# Design review: a nanobody against ClpS

The target was the ATP-dependent Clp protease adapter protein ClpS, from the Terrabacteria group.

Target sequence: MSTDVLERRSPENATIRKPAPRYKVLLHNDDYNSMEYVVQSLMQTVAGMTQPQAVDIMMEAHTNGLALVITCVQEHAEFYSETLNNLGLISTIEPDE

Starting nanobody, numbered sequentially along the chain: QVQLQESGGGLVQAGGSLRLSCAKSGRTSSTDNMGWFRQAPGKEREFVAAIYSFPDSANYADSVKGRFTILRDKGMNTAYLQMNSLEPEDTAVYYCAASGRWSFRPRSIQFWGQGTQVTVSS

This is the structural model for those sequences.
């Protein structure tokens, strides 16, 4: 059973209670990797990502320099971004606001 | 070593058409994408169009969408740029490019052709 309805019992939140922040995981274009490697890396990193989804993300970053990979809670976003960077891609995160 | 040979440039009146060709020869296992860039006097070399092997698709600069079409003859390892409705602003040296890298920006291009002049008169 989730106890999320009890969120106002958390003392770390000031007088204004906010939902847990979500983060965008972003993929940046680069001058070194192949299109196939980028697609494969996305599919390896994000569970459940299909090849058509990964191709769309890769092509968006190719065309516009930047693409949204996924929006998720901070801990997952940090994991995804770190994993992509360890694979040789360029990834950053930013708050979803 | 990959070599690129361009042809088809020339002088054309505004509203006219030209077709550029670029033949790629040599070993190409890492250079599956082909395309064109152009450079007008006093400007930086800019992307025009590319055709990719994976995904099997094409991309165009906004300034040429709907007027230019990139095509590839897989059997001849040749790319073509069909340029229709040409405008004086299309005047430039056109360079064929080949690379296996996904950014397909000038600094990521592995092989360049020598360039062919396209001049569009008003």
């Amino acid at each position: 059973m989730s106890t999320d309805v009890l969120e106002r019992r958390s003392p770390e939140n000031a007088t204004i209670r906010k939902p847990a922040p979500r983060y965008k995981v972003l993929l940046h274009n680069d001058d070194y990797n192949s299109m196939e490697y980028v697609v494969q890396s996305l599919m390896q990193t994000v569970a459940g990502m299909t090849q058509p989804q990964a191709v769309d993300i890769m092509m968006e970053a190719h065309t516009n320099g930047l693409a949204l990979v996924i929006t998720c809670v901070q801990e997952h976003a940090e994991f995804y971004s770190e994993t992509l960077n360890n694979l040789g891609l360029i990834s950053t995160i930013e708050p979803d606001e | 070593q990959v070599q690129l040979q361009e042809s088809g440039g020339g002088l054309v009146q505004a509203g006219g058409s030209l077709r550029l060709s670029c033949a790629k020869s040599g070993r190409t296992s890492s250079t599956d994408n082909m395309g064109w860039f152009r450079q007008a006097p006093g400007k930086e070399r800019e992307f025009v169009a590319a055709i990719y092997s994976f995904p099997d698709s094409a991309n165009y600069a906004d300034s040429v969408k709907g007027r230019f079409t990139i095509l590839r003859d897989k059997g001849m390892n040749t790319a073509y740029l069909q340029m229709n409705s040409l405008e004086p602003e299309d005047t430039a040296v056109y360079y064929c490019a080949a690379s296996g890298r996904w950014s397909f920006r000038p600094r990521s291009i592995q092989f360049w052709g020598q360039g062919t002049q396209v001049t569009v008169s008003s």

All structures and effects on binding were computed, based on how a model judged each interface, and none was measured.

## S103T

Per the model, S103T moved binding sharply downward from the reference (the best design so far, here the starting nanobody). In the binder's CDR3, S103 had hydrogen-bonded to D31 and the backbone of D30, both in a target loop. The variant had no reliable pose. Threonine keeps the hydroxyl, so its extra methyl group may have crowded the site.

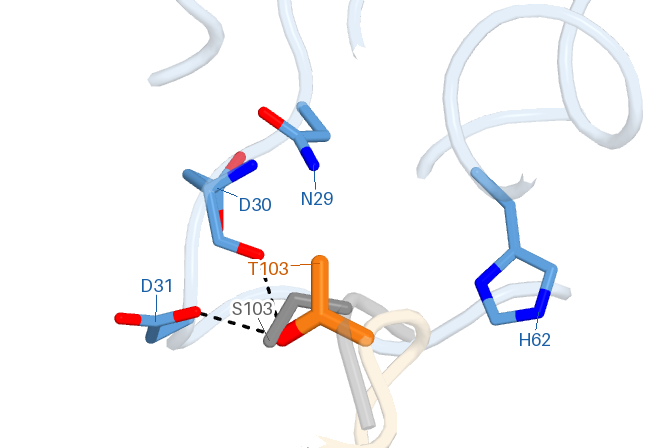
S103T near target N29, D30, D31 and H62, with the old side chain in gray, the new one in orange and target residues in blue. Dashes in these pictures mark polar contacts in a single prediction; some don't hold up in repeat predictions, and the text doesn't count them.

## R101G

The R101G binder was predicted to bind far more weakly than the reference. The CDR3 arginine had lain against target D31 and Y32, and with glycine no dependable placement emerged. Losing that long side chain, and perhaps loosening the loop, could explain the drop.

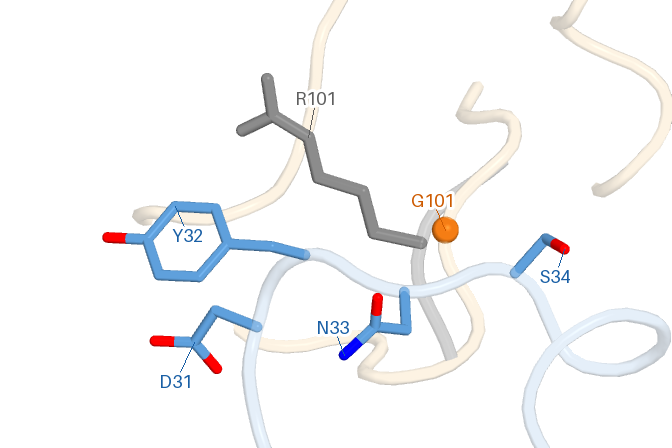
R101G beside target D31, Y32, N33 and S34.

## D32Y/N33D

D32Y/N33D was computed to be affinity-enhancing and became the reference. In the binder's CDR1, position 32 had no consistent target contact before or after, while position 33 only grazed target M35 with either side chain. Elsewhere, binder S103 gained a backbone-to-backbone hydrogen bond with target D30. The benefit may have been indirect, through loop shape, but the local contacts did not explain it and neither substitution was tested alone.

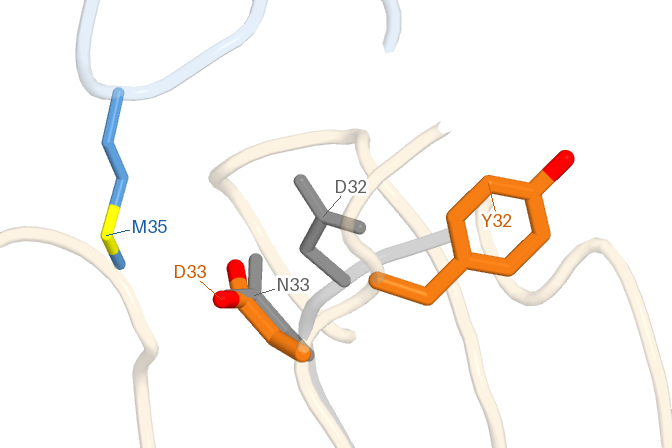
D32Y/N33D shown with target M35.

## S103R

For the S103R variant, predicted binding strength shrank drastically. Binder S103 had been hydrogen-bonded to target D30 and D31 and nestled against the latter. Arginine might seem a natural partner for aspartates, but the model could not place this variant with confidence, suggesting that size mattered more than charge.

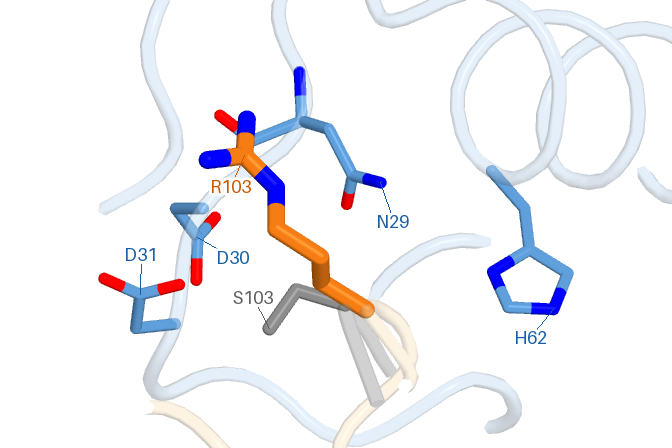
S103R near target N29, D30, D31 and H62.

## Y52W/F54Y

Modelled affinity after Y52W/F54Y stood far below that of the reference. In the binder's CDR2, Y52 had covered the target's helical M35, M59 and H62 and hydrogen-bonded to H62, while F54 had rested on target E36, V39 and Q51. No credible pose remained. Both positions stayed aromatic, but tryptophan's different shape, the new hydroxyl at 54, or both may have spoiled the fit.

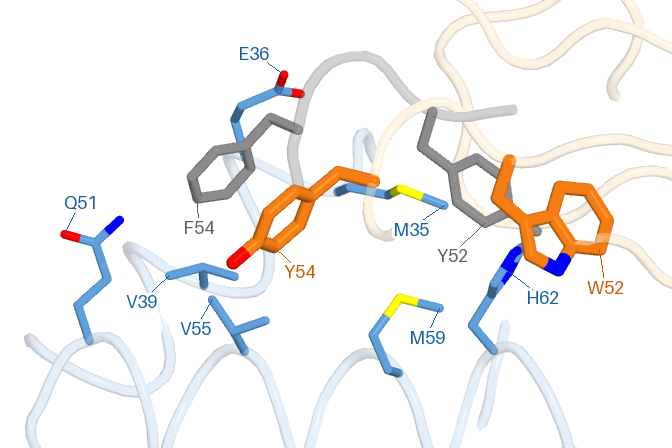
Y52W/F54Y with target M35, E36, V39, Q51, V55, M59 and H62.

## S108H

For the binder carrying S108H, predicted association was strongly disfavored relative to the reference. S108, in CDR3, had sat against target D31, and the histidine variant found no settled position. Several binder side chains converged on that aspartate, possibly leaving little room for a ring.

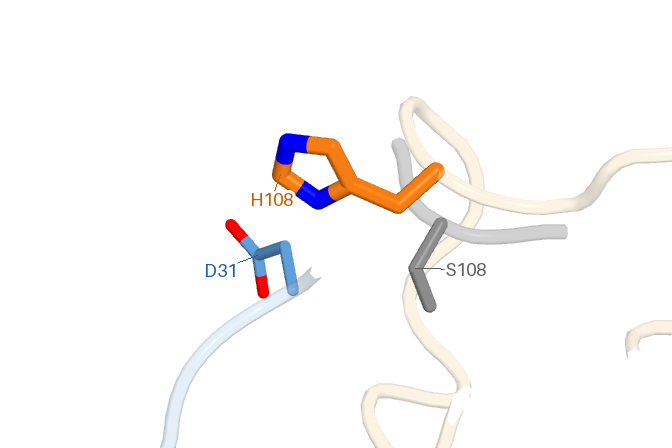
S108H beside target D31.

## F54V/S103D

Computed binding fell steeply with F54V/S103D, and the pose became uncertain. Valine shortened the binder side chain that had reached target E36, V39 and Q51. Aspartate replaced the serine bonded to target D30 and D31, where a further negative charge could be repelled. Either substitution might have been responsible.

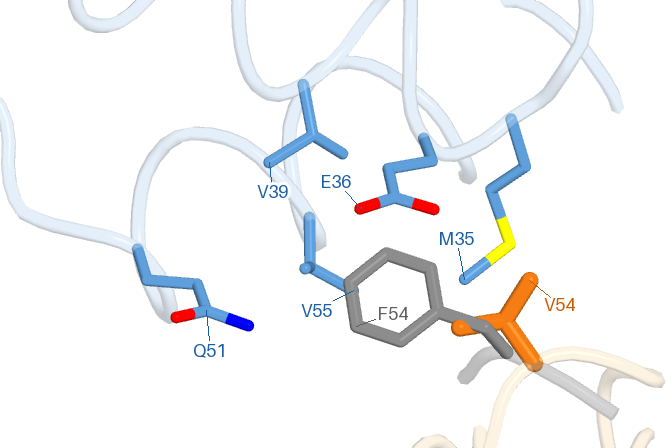
F54V with target M35, E36, V39, Q51 and V55.

## P55T/R101G

The P55T/R101G binder was expected to bind much more weakly than the reference. Binder P55, in CDR2, had contacted the target's hydrophobic V55, M58 and M59, and binder R101 had met target D31 and Y32. No trustworthy pose emerged. Since R101G alone had already produced such a loss, this variant said little about threonine at 55.

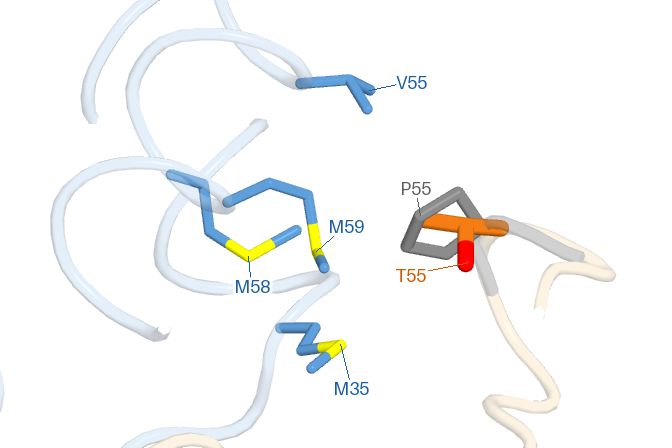
P55T near target M35, V55, M58 and M59.

## W102Y

The model rated W102Y as severely affinity-reducing. W102, in CDR3, had been the binder's most extensively engaged residue, lying among target L27, H28, N29, D30, N33, S34, M35, V38, M58, A61 and H62. It had hydrogen-bonded to D30 and, through its backbone, to target N33 and H62. The variant could not be placed reliably. Tyrosine probably could not reproduce the way the larger indole both filled this pocket and supplied a hydrogen-bond donor.

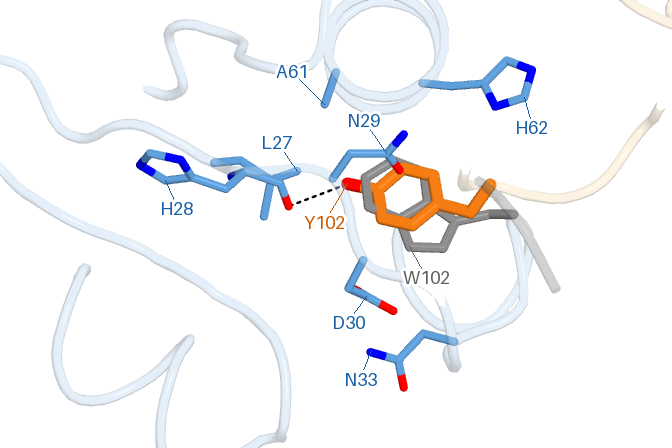
W102Y among target L27, H28, N29, D30, N33, A61 and H62.

## D33S/Y52N

With D33S/Y52N, predicted binding strength declined, though less drastically than in the earlier losses. Binder position 33 still only brushed target M35. N52 made marginal contact with target M35 and M59 and lacked the tyrosine's packing and hydrogen bond to H62.

The surroundings shifted too. Binder F54 left target E36 and V39 and gained M58, binder P55 lost target V55, and binder G100 formed a backbone hydrogen bond with target M35. Removal of the aromatic ring seemed the likelier cause, although D33S could not be excluded.

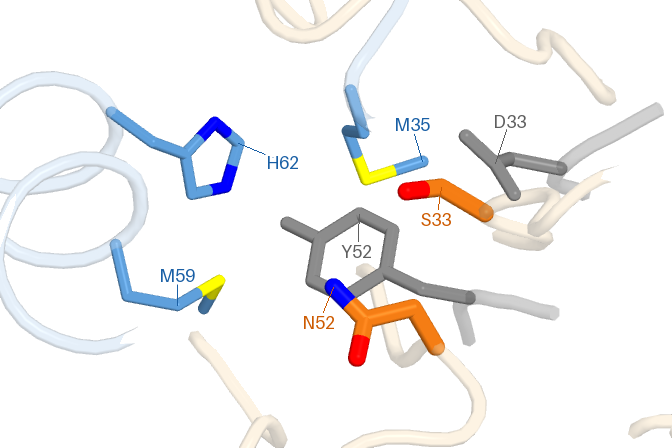
D33S/Y52N with target M35, M59 and H62.

## S103N/S108I

Predicted affinity after S103N/S108I lay well beneath that of the reference, with no convincing pose. Both binder serines had touched target D31, and S103 had also hydrogen-bonded to it and to D30. Enlarging both may have crowded this loop, but their separate effects were unresolved.

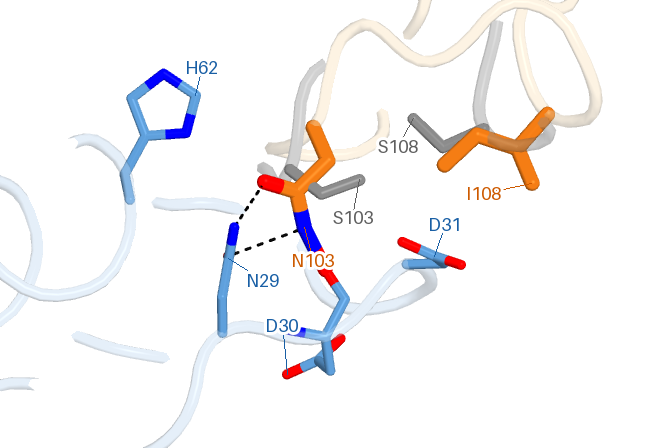
S103N/S108I near target N29, D30, D31 and H62.

## Y52L/W102L

With Y52L/W102L, modelled association was heavily disfavored, and the binder had no well-defined placement. Its two aromatic residues had shared contacts with target M35 and H62. Leucines preserve hydrophobic character but offer neither broad rings nor side-chain hydrogen bonds, which plausibly accounted for the loss.

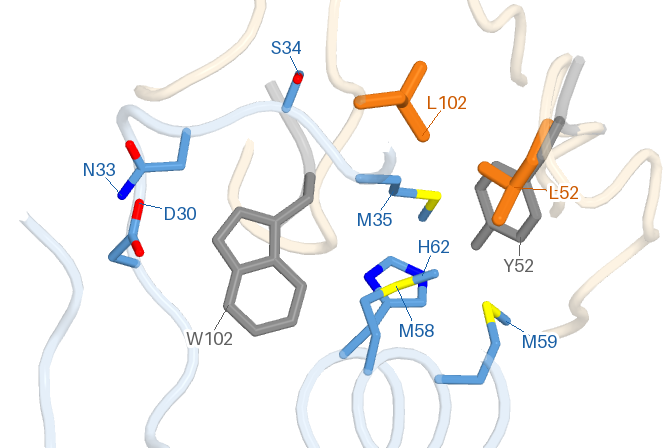
Y52L/W102L laid onto the earlier design's pose, with target D30, N33, S34, M35, M58, M59 and H62.

## F104G/R105H

According to the model, F104G/R105H sent binding sharply downward. In CDR3, F104 had only skimmed target H62, whereas R105 had formed a salt bridge with target D31. The variant's pose was unresolved. Histidine, shorter and mostly neutral, would be unlikely to keep that bridge, and glycine may also have made the loop too flexible.

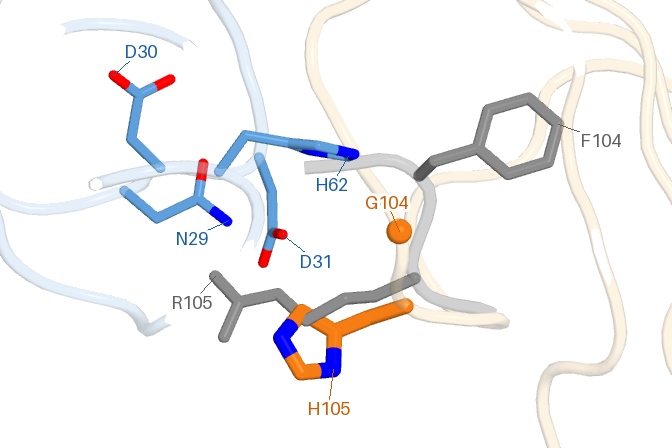
F104G/R105H laid onto the earlier design's pose, with target N29, D30, D31 and H62.

## P55V

The P55V binder was predicted to bind more strongly than the reference and replaced it, with D32Y/N33D retained. Proline had touched target V55, M58 and M59, whereas valine kept only M59. Binder F54 gained contact with target M35, and binder S103 lost its backbone-to-backbone bond to target D30. Valine may have let CDR2 settle differently while remaining nonpolar, but the contacts alone did not account for the gain.

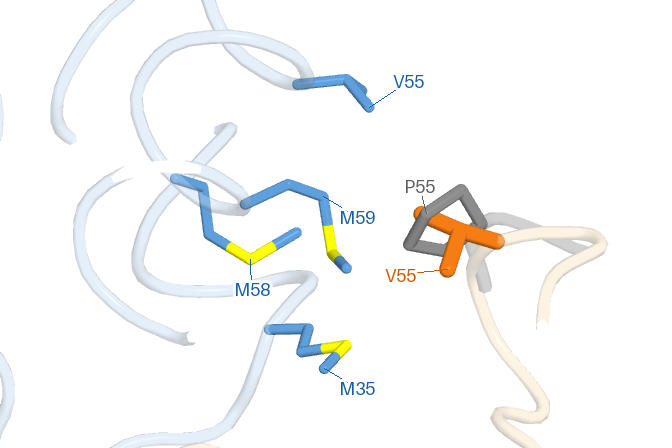
P55V near target M35, V55, M58 and M59.

## G100H/W102N

G100H/W102N was computed to be strongly affinity-reducing and yielded no dependable pose. In CDR3, G100 had lightly touched target N33 and S34, and W102 had occupied the adjoining pocket. Asparagine would probably leave much of that pocket empty, as with the other smaller replacements, while histidine at 100 may have added crowding.

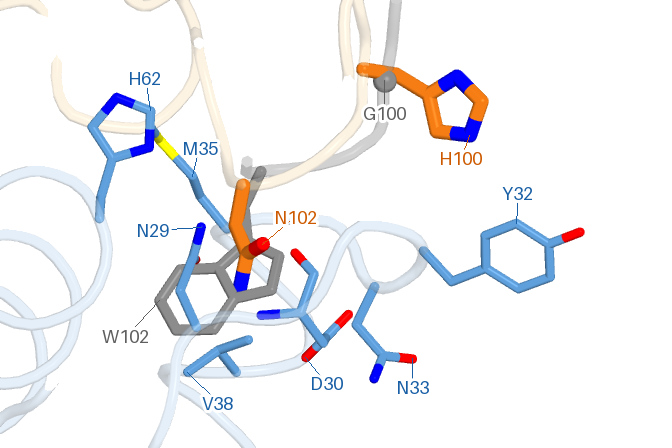
G100H/W102N with target N29, D30, Y32, N33, V38, M35 and H62.

## S103R again

For S103R, now made on the reference containing P55V, predicted binding strength shrank greatly. This time a pose was obtained. Binder R103 lay against target N29, D30 and D31 and formed a salt bridge with D31, but lacked serine's hydrogen bond to the D30 backbone. Binder W102 gained a hydrogen bond to target N29, while binder Y52 lost target M59. The new salt bridge apparently could not make up for the altered fit.

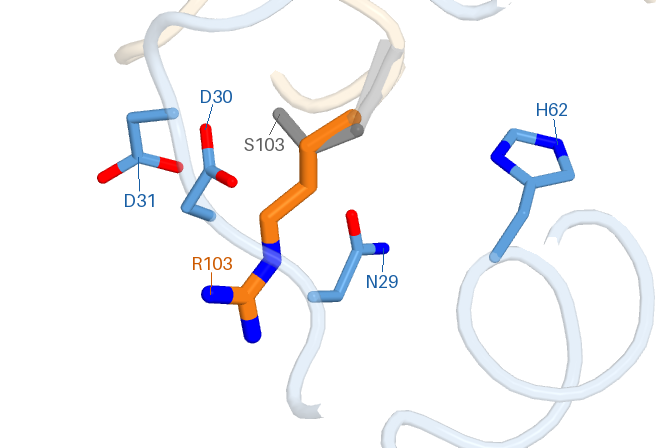
S103R with target N29, D30, D31 and H62.

## S103N

Computed affinity after S103N alone stood far below that of the reference, which was kept. Binder N103 retained a hydrogen bond to target D31 and touched N29 and D30, but it too lost the bond to the D30 backbone. New hydrogen bonds from binder W102 to target N29 and from binder S108 to target D31 did not compensate. Together with the threonine and arginine results, this suggested a need for serine's small size and exact hydroxyl placement.

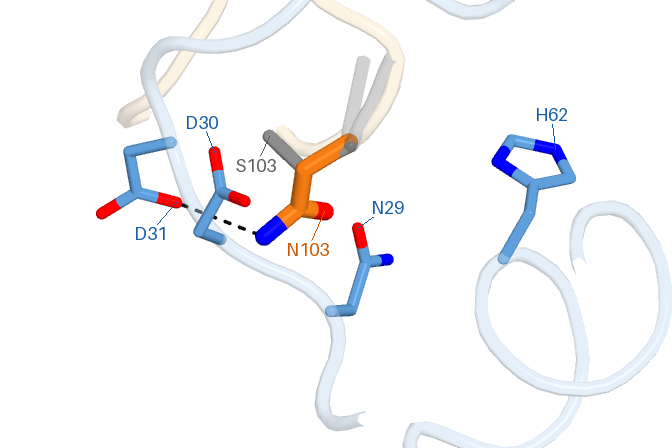
S103N with target N29, D30, D31 and H62.

## The resulting design and what ClpS favors

The best design carried D32Y/N33D/P55V. It was predicted to bind far better than the starting nanobody, with a confidently modelled interface.

Final sequence: QVQLQESGGGLVQAGGSLRLSCAKSGRTSSTYDMGWFRQAPGKEREFVAAIYSFVDSANYADSVKGRFTILRDKGMNTAYLQMNSLEPEDTAVYYCAASGRWSFRPRSIQFWGQGTQVTVSS

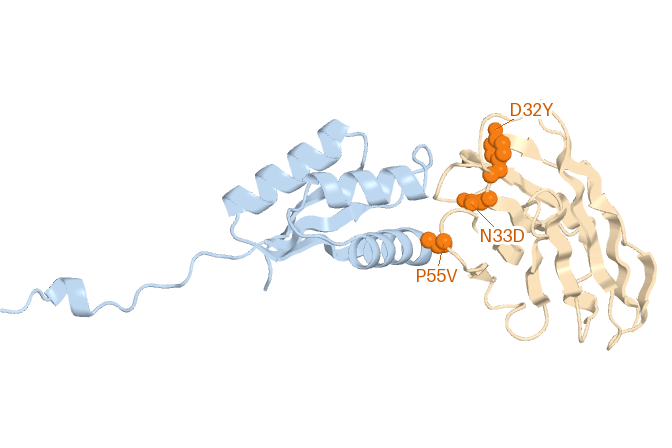
The final complex, with the target in pale blue, the binder in pale orange and side chains that differ from the start as orange spheres.

The predictions favored tryptophan at binder position 102, filling the pocket lined by target L27, M35, V38, M58, A61 and H62 and hydrogen-bonding to D30. Beside it, they favored serine at 103 for the target's D30 backbone and D31. Binder R101 against target D31 and Y32, and a small S108 against D31, were each supported by a single substitution. Binder R105 and R107 supplied salt bridges to D31, although R105 was changed only in a pair and R107 never.

On the target's helices, the predictions favored an aromatic and nonpolar CDR2: Y52 against M35, M59 and H62, F54 against M35, E36 and V39, and valine at 55 against M59. The evidence for Y52 and F54 came only from paired substitutions.

The changes to avoid, by these predictions, were shrinking W102, stripping the side chain from R101, and enlarging S103 or S108, even when that added contacts. The computed gains came from the CDR1 pair at the margin of the interface and from binder position 55, with the CDR3 sequence left intact.